The target is a bacterial sugar ABC transporter ATP-binding protein.

Target sequence: MAIEMTGISKSYGAVKAIEGVDFTVEPGEIVGLVGDNGAGKSTLIKCLSGVLQPDEGEIVVDGQRRQFRTPNEARAAGIETLYQDLALSDGLNVAMNVFLGREVTTRGGWLKFREMHEHASRIINRFSIREVETTTYVKNISGGQRQVVALARTLGFGSRYVILDEPTSALSPAAADEVIEVVRNLREEGFGVVMITHNVPHAFETTDRIVVMHLGEIAGERVTREATHQEIVSLVMGAQRIADESPPPADRS

Starting binder sequence: SEEEEMEERERELIRRLRELDEFAMGLEDKYDEVANFYDLTPEEQEEYLENHPLSKEIREYIEADKEFSKIFKELVELLREKREQ

Predicted complex (target, then binder):
């Protein structure tokens, strides 16, 4: 079972954002999607998350062909996306952020506030390295804790794949380490994880496999433990692709 | 602007939710009878509301719950609208 994207292409007018992209991720695997800004990573994840519809190609999730017209359809297929902007409500506490978009009722339709906080705590403890008080306001917690709150809000009963958009960007080394451990915990729980990053060292530290995009195409992929930093940097810059017989697209306008 | 109105409404809803959560949690922390009220049978709930020494506090908790649920749903809808723009 897997996510399988085959021949995915997307244009914005005359600009080919991605062309002929093949991409896969399996449950229990962390795939790093790496490349410079403008390489096509954002467009690819928007297609997978249902924000954009590809112009060509197909998406198969766990053996079923999908055409996501909305993000809700991708979520119904088991794909959850945490964008770089986690969209947490900083003025709400941890428990309330977890329950945004959920029905929060007891049997009979009434809310029990203690149960709301206890449920949020249980979900958070699945992935968190550090204890988080559910009454704490989200503006006062660390970057790693913010990731866990966003995951706790997003993950449903049927979630099987998690896309993380630049999850370590603009974090201190300590906060980035926390996030990396959260990503590893997701893998241990059996999720298929896509980590989108321009930070090659973090990709090496976190992932099982690195897929590199350059100029809207797949430049190459490597099993992380078998690759070198230099190989991946070369692919990001297009050096290995340029050495192939297929030159980059000439028209970038 | 429409965006400014949505953000102002969002802040207003958040402020009220914070007040209601703090109030309701405070009653739950102080009184096990409030914390466990919804675990009671409908008959027991009615007896508590009519005759229990804490009936006033229980009614206040129920009202906070109703208002919280209403405002929370409104906030969810507002956030969904912002995202779809």
């Amino acid at each position: 079972m897997a996510i399988e994207m085959t021949g995915i292409s997307k244009s914005y007018g005359a600009v080919k954002a991605i062309e002929g992209v093949d991409f896969t991720v399996e449950p229990g695997e962390i795939v790093g999607l790496v490349g410079d800004n403008g390489a096509g990573k954002s467009t690819l994840i928007k297609c997978l998350s249902g924000v954009l519809q590809p112009d060509e190609g197909e998406i198969v999730v766990d053996g079923q062909r999908r055409q996501f017209r909305t993000p809700n359809e991708a979520r119904a297929a088991g794909i959850e996306t945490l964008y770089q902007d986690l969209a947490l409500s900083d003025g709400l506490n941890v428990a309330m952020n977890v329950f945004l978009g959920r029905e929060v009722t007891t049997r009979g339709g009434w809310l029990k506030f203690r149960e709301m906080h206890e449920h949020a705590s249980r979900i958070i403890n699945r992935f968190s390295i550090r204890e988080v008080e559910t009454t704490t306001y989200v503006k006062n917690i660390s970057g790693g804790q913010r990731q866990v709150v966003a995951l706790a809000r997003t993950l449903g009963f049927g979630s099987r794949y998690v896309i993380l958009d630049e999850p370590t960007s603009a974090l201190s080394p300590a906060a980035a380490d926390e996030v990396i451990e959260v990503v590893r915990n997701l893998r241990e729980e059996g999720f298929g994880v896509v980590m989108i990053t321009h930070n090659v060292p973090h990709a090496f530290e976190t992932t099982d496999r690195i897929v590199v995009m350059h100029l809207g195409e797949i430049a190459g992929e490597r099993v992380t433990r078998e690759a070198t930093h230099q190989e991946i940097v070369s692919l990001v810059m297009g050096a290995q692709r340029i050495a192939d017989e297929s030159p980059p697209p000439a028209d970038r306008s | 602007s429409e965006e400014e109105e949505m953000e102002e409404r969002e802040r207003e809803l958040i402020r009220r939710l914070r007040e209601l959560d703090e109030f309701a949690m405070g009653l739950e922390d102080k009184y096990d009878e409030v914390a466990n009220f919804y675990d009671l049978t409908p008959e027991e709930q009615e007896e508590y509301l009519e005759n229990h020494p804490l009936s006033k506090e229980i009614r206040e908790y129920i009202e906070a719950d109703k208002e919280f649920s209403k405002i929370f749903k409104e906030l969810v809808e507002l956030l969904r609208e912002k995202r779809e723009q």

Nothing here rests on measurement; every structure and every effect on binding is a computed prediction.

The first candidate makes the edit D21→E in helix 1 of the binder, where the aspartate hydrogen-bonds to the target's N93 and H117 and packs against its M96 and F113. Scoring the edit suggests better binding to the target. The glutamate keeps the same partners, and a salt bridge appears between binder D29 and target R114. The extra methylene may let the acid reach its partners while the helix settles more comfortably. This candidate becomes the working design.

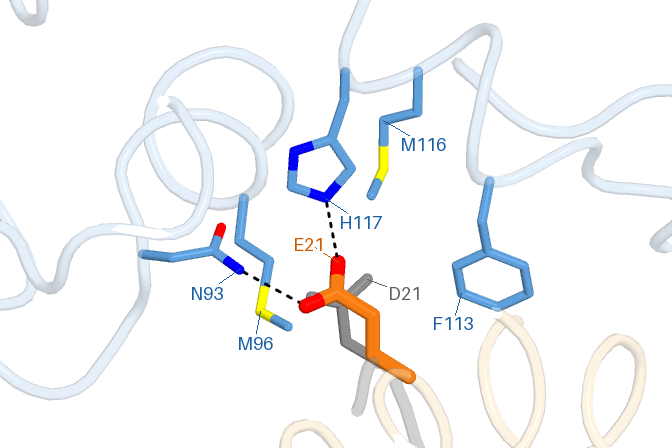
D21→E, with the old side chain in gray, the new one in orange, and target residues N93, M96, F113, M116 and H117 in blue. Only one of the repeated predictions is pictured each time, with dashes for its possible hydrogen bonds; only those that persist from model to model count as bonds in the text.

The next candidate pairs E21→M with A24→M, replacing that glutamate and an alanine that rests on target F113. The pair is predicted to make a far looser binder than the working design. No reliable pose emerges, so there are no new contacts to interpret. Methionine cannot reproduce the acid's hydrogen bonds, and position 24 may lack room, but the two effects cannot be separated. Neither edit is kept.

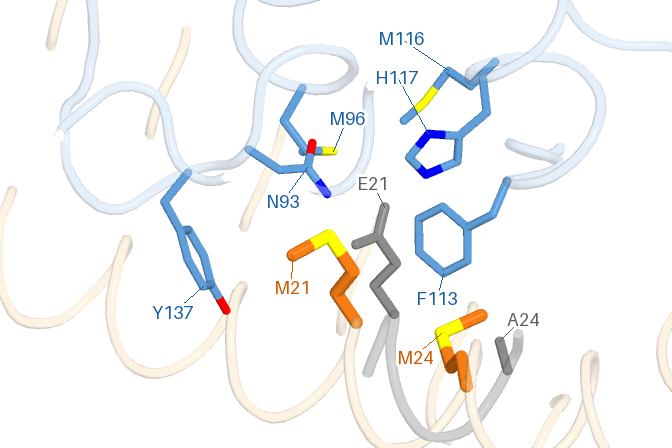
E21→M and A24→M, with target residues N93, M96, F113, M116, H117 and Y137.

M25→H and L79→F come together. The binder's M25 lies against target F113 and H117, and its L79, in helix 4, against target L100. When the pair is modeled, the stability of the complex is essentially unaffected. H25 only grazes target H117 and T135, and F79 only grazes target A87, L100 and R153. The binder shifts: its E28 loses hold of target F113 and R114, while its D39 gains a salt bridge to R114 and its D65 engages K112 and the F113 backbone. Gains and losses may cancel, and the working design stays as it is.

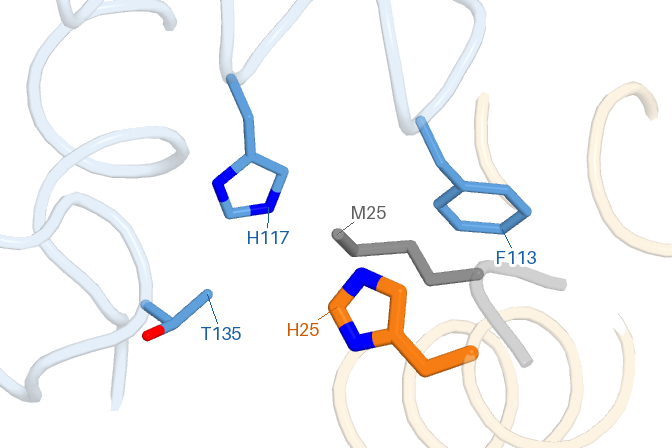
M25→H, with target residues F113, H117 and T135.

K70→A shortens a helix 4 lysine that has no lasting contact with the target. Scoring it suggests unchanged binding. The alanine finds no partner either, as expected of a position outside the interface, and the edit is not carried forward.

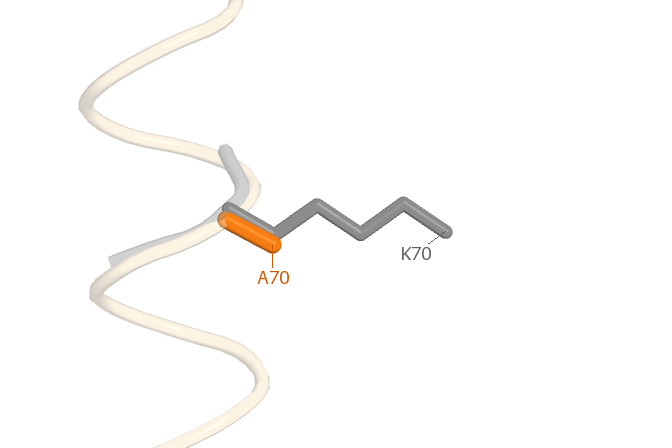
K70→A, with no target residue near enough to be drawn.

S69→A removes the hydroxyl from a binder serine that just brushes target G109. The predicted result is a binder neither tighter nor looser than the working design. The alanine makes no steady contact, which suggests that the serine's light touch contributes little. The working design retains S69.

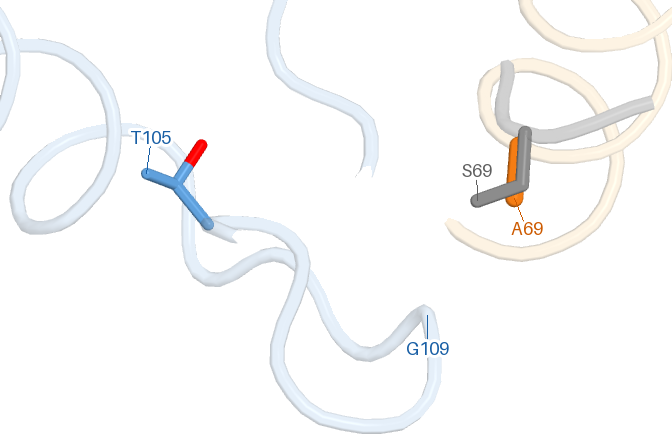
S69→A, with target residues T105 and G109.

F68→Y adds a hydroxyl to a helix 4 ring that sits against the target's M96, L111 and F113. When this edit is modeled, the complex is destabilized. The tyrosine keeps L111 and F113 but loses M96. Binder D29, A35 and D65 also lose their contacts with target R114, K112 and F113, respectively. A hydroxyl is probably costly to accommodate in this nonpolar patch, and making room for it may disturb the neighbors. F68 stays.

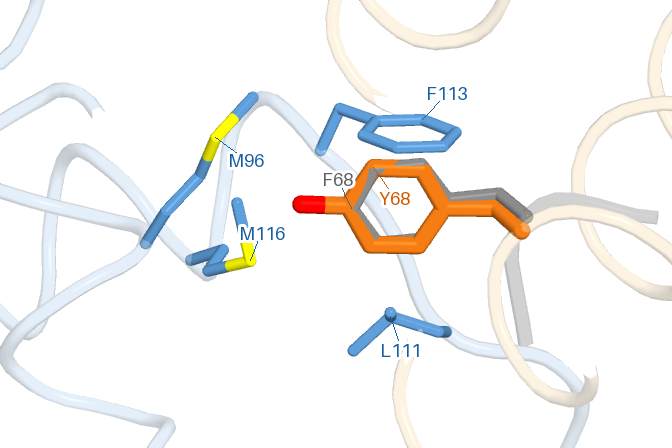
F68→Y, with target residues M96, L111, F113 and M116.

R18→Y and E21→S both alter helix 1. The arginine hydrogen-bonds to the backbone of target G91, packs against G91 and Y137, and lies near the like charge of target K139; the glutamate bonds to target N93 and H117 and touches M96 and F113. Scoring the pair suggests much poorer binding. Y18 bonds to the target backbone at G91 and N93 and packs against N93, M96 and Y137, but S21 retains only F113, and binder D29 loses its salt bridge. Losing the glutamate's hydrogen bonds is a plausible cause, although the tyrosine's bulk may share the blame. Both edits are dropped.

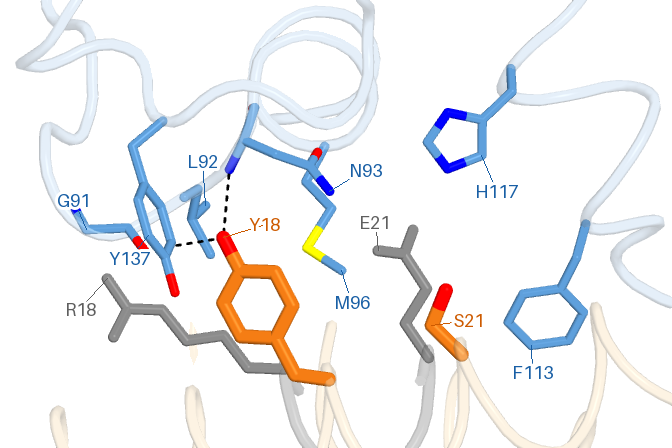
R18→Y and E21→S, with target residues G91, L92, N93, M96, F113, H117 and Y137.

Another candidate combines E28→V with F68→I. Binder E28 lies against target F113 and hydrogen-bonds to the backbone of F113 and R114, while binder F68 covers target M96, L111 and F113. The combination is expected to make the binder far looser. The pose shifts, V28 scarcely reaches F113, and I68 packs against F113 alone. Binder I14, D29 and A35 lose contacts as well. Short, branched side chains probably replace neither the acid's bonds nor the ring's broad face, though each edit's share is unknown. Neither is adopted.

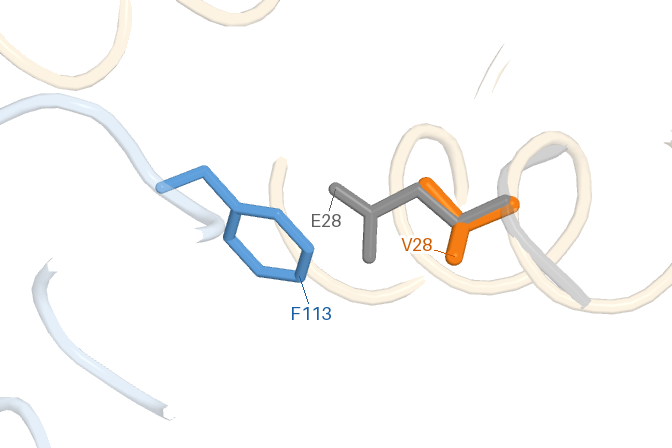
E28→V beside target F113, with the old binder laid onto the new pose.

R18→N is now tried together with S69→A. The binder's arginine touches target G91 and Y137 and sits near K139, and its serine lightly touches target G109. When the pair is modeled, the complex is stabilized. N18 preserves the hydrogen bond to the G91 backbone and A69 packs against target W110, although binder D65 loses contact with target F113. Since S69→A alone makes no predicted difference, the gain probably depends on the asparagine, which keeps the bond without placing a positive charge near K139. The alanine may still help in this new setting. Both edits enter the working design.

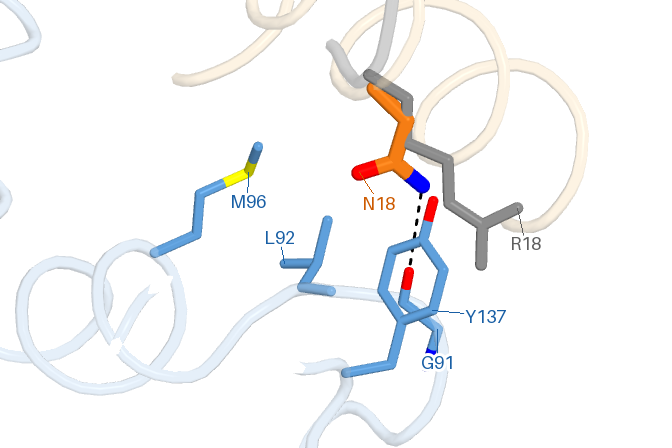
R18→N, with target residues G91, L92, M96 and Y137.

D39→E lengthens a helix 2 acid that forms salt bridges with target R107 and K112 and lies near the like-charged target E115. Scoring the edit suggests about the same binding. The glutamate loses the bridges and remains near E115. Those bridges may be worth little, as is common for ion pairs exposed to water. D39 is retained.

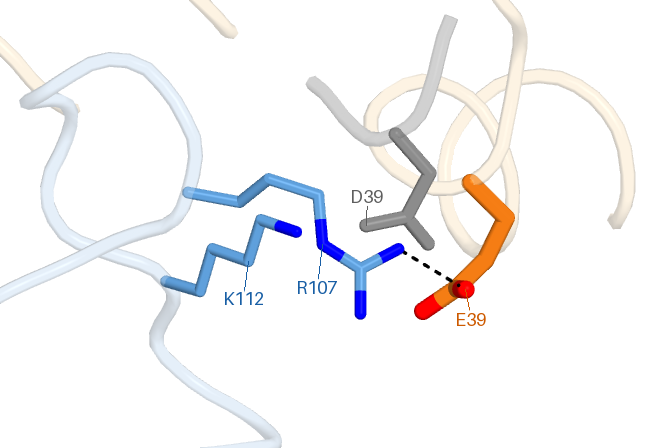
D39→E, with target residues R107 and K112.

A24→L enlarges the binder alanine that rests on target F113. Relative to the working design, this is predicted to give a looser binder. The leucine still touches only F113; elsewhere, binder N36 gains a hydrogen bond to target K112 and binder D65 loses its packing against target W110. The helix may approach F113 too closely for a large side chain, which would also fit the earlier candidate containing A24→M. The alanine stays.

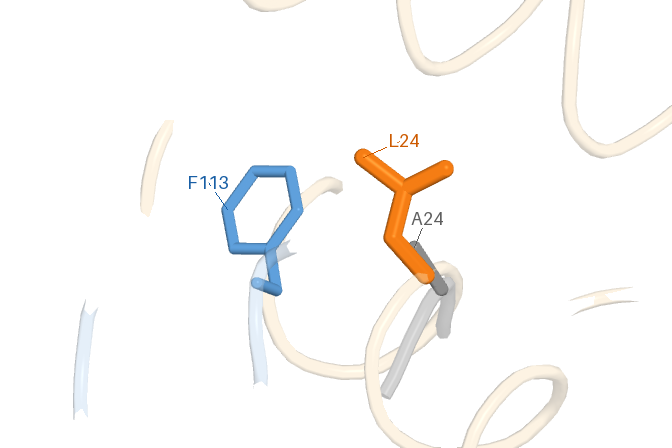
A24→L, with target residue F113.

N18→L replaces the binder amide that bonds to the backbone of target G91 with a nonpolar group of similar size. In the model, the complex is destabilized. The leucine packs against target M96 and Y137 but cannot form the hydrogen bond, and target L92 exchanges its contact with binder L17 for one with binder L75. Satisfying the loop backbone seems to matter more here than added nonpolar contact, so N18 is kept.

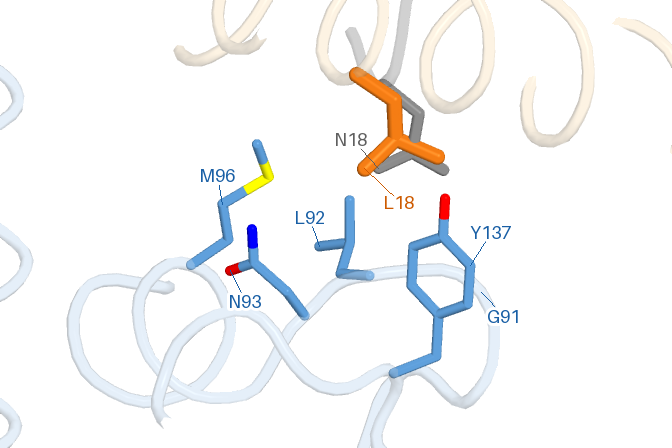
N18→L, with target residues G91, L92, N93, M96 and Y137.

L17→F puts an aromatic ring where a helix 1 leucine packs against target L92. Scoring it suggests much poorer binding. The phenylalanine keeps L92 and also reaches target M96, so the contacts do not explain the loss. The rigid ring may simply fit the space badly. The edit is discarded.

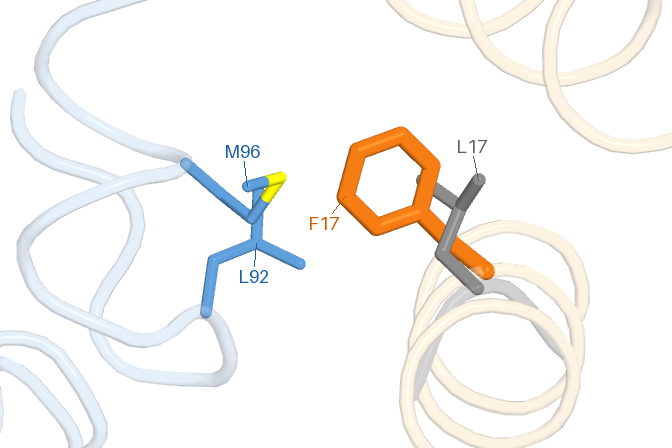
L17→F, with target residues L92 and M96.

L75→W enlarges a helix 4 leucine that only skims target L92 and L100. The edit is expected to loosen binding. The tryptophan packs against both leucines and target S89, and binder I62 gains contact with target W110. These additions do not account for the result, though fitting so large a ring could introduce strain. L75 remains.

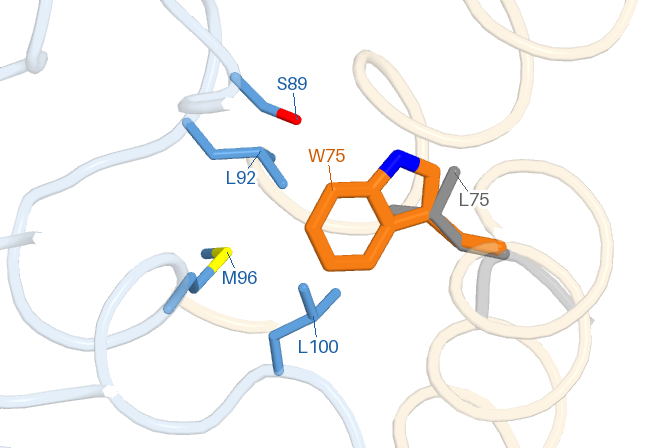
L75→W, with target residues S89, L92, M96 and L100.

S55→A changes a helix 4 serine that makes no persistent contact with the target. When it is modeled, the complex is about as stable as before. The alanine also stays clear of the target, which probably explains the indifference, and the edit is left out.

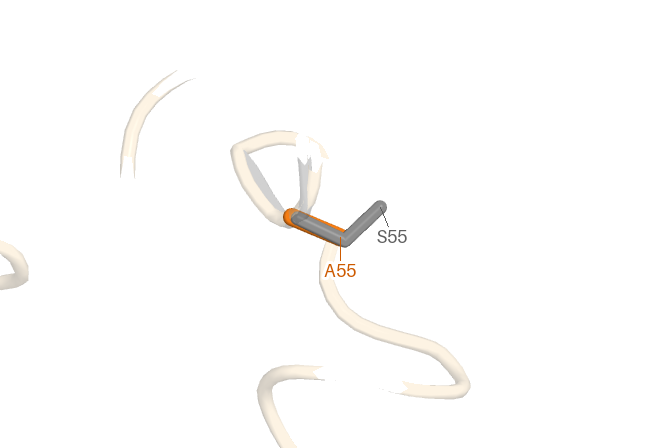
S55→A, with no target residue close enough to be shown.

D32→F exchanges a helix 2 acid that has no regular partner on the target for an aromatic residue. Scoring the edit suggests no real change in binding. The ring finds no steady partner either, so its nonpolar surface apparently goes unused. The working design keeps D32.

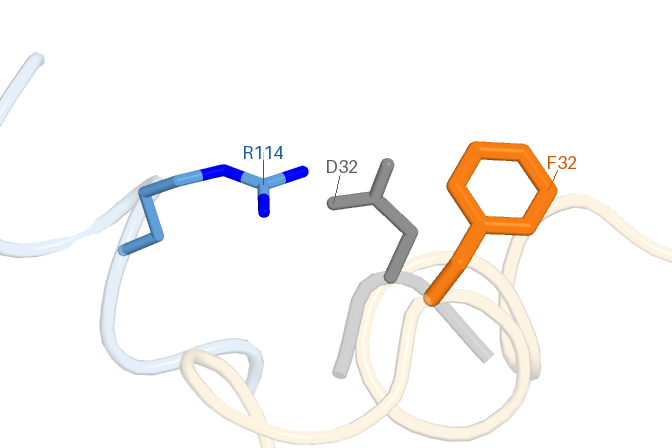
D32→F, with target residue R114.

D65→R reverses the charge of a helix 4 residue that packs against target W110. This is predicted to make a tighter binder than the working design. The arginine lies along target W110 and L111, and both its side chain and its backbone hydrogen-bond to the backbone of W110. Binder E28 and N36 gain contacts with target K112, binder Y38 meets target G108, and binder D39 no longer sits near target E115. Arginine's length and hydrogen-bond donors probably suit this loop, since an aspartate side chain has nothing to donate to a backbone carbonyl. The edit joins the working design.

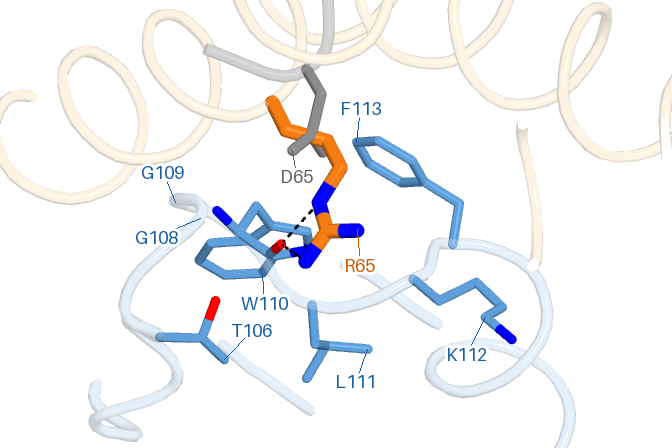
D65→R, with target residues T106, G108, G109, W110, L111, K112 and F113.

The best design overall carries R18→N, D21→E, D65→R and S69→A. It is predicted to bind far better than the starting binder, and its interface is modeled with confidence.

Final binder sequence: SEEEEMEERERELIRRLNELEEFAMGLEDKYDEVANFYDLTPEEQEEYLENHPLSKEIREYIEARKEFAKIFKELVELLREKREQ

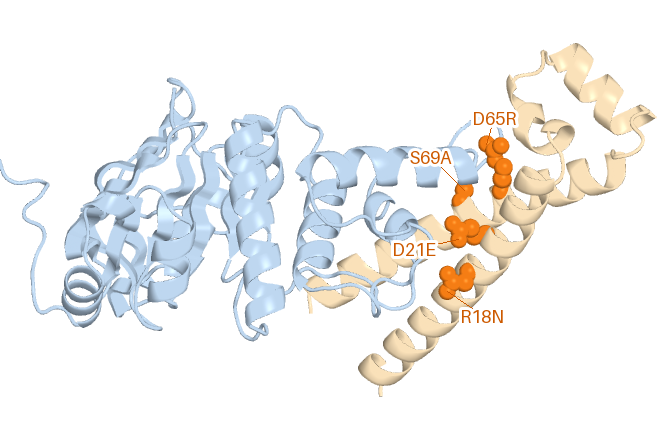
The whole final complex, with the target in pale blue, the binder in pale orange, and side chains that differ from the start as orange spheres.

For this target, the predictions favor a closely fitted nonpolar core bordered by well-placed hydrogen bonds. Binder F68 and F72 cover the patch formed by the target's M96, F99, L100, W110 and F113. Aliphatic I14 and L17 meet target L92, L79 meets target L100, and M25 lies on target F113 and H117. Small alanines at binder positions 24 and 69 fit against target F113 and W110, respectively.

Among the binder's polar positions, the predictions favor glutamate at 21, reaching target N93 and H117; a compact, neutral donor at 18 for the backbone of target G91; and arginine at 65 for the backbone of target W110. Acids at 28 and 29 engage the target's F113 and R114 backbone and the charge of R114, although neither is tested alone.

The predictions disfavor a hydroxyl on the ring at 68, a nonpolar replacement for N18, and extra bulk at 17, 24 or 75, even where that bulk adds contacts. Paired edits that remove E21, or E28 together with F68, are also predicted to weaken binding greatly.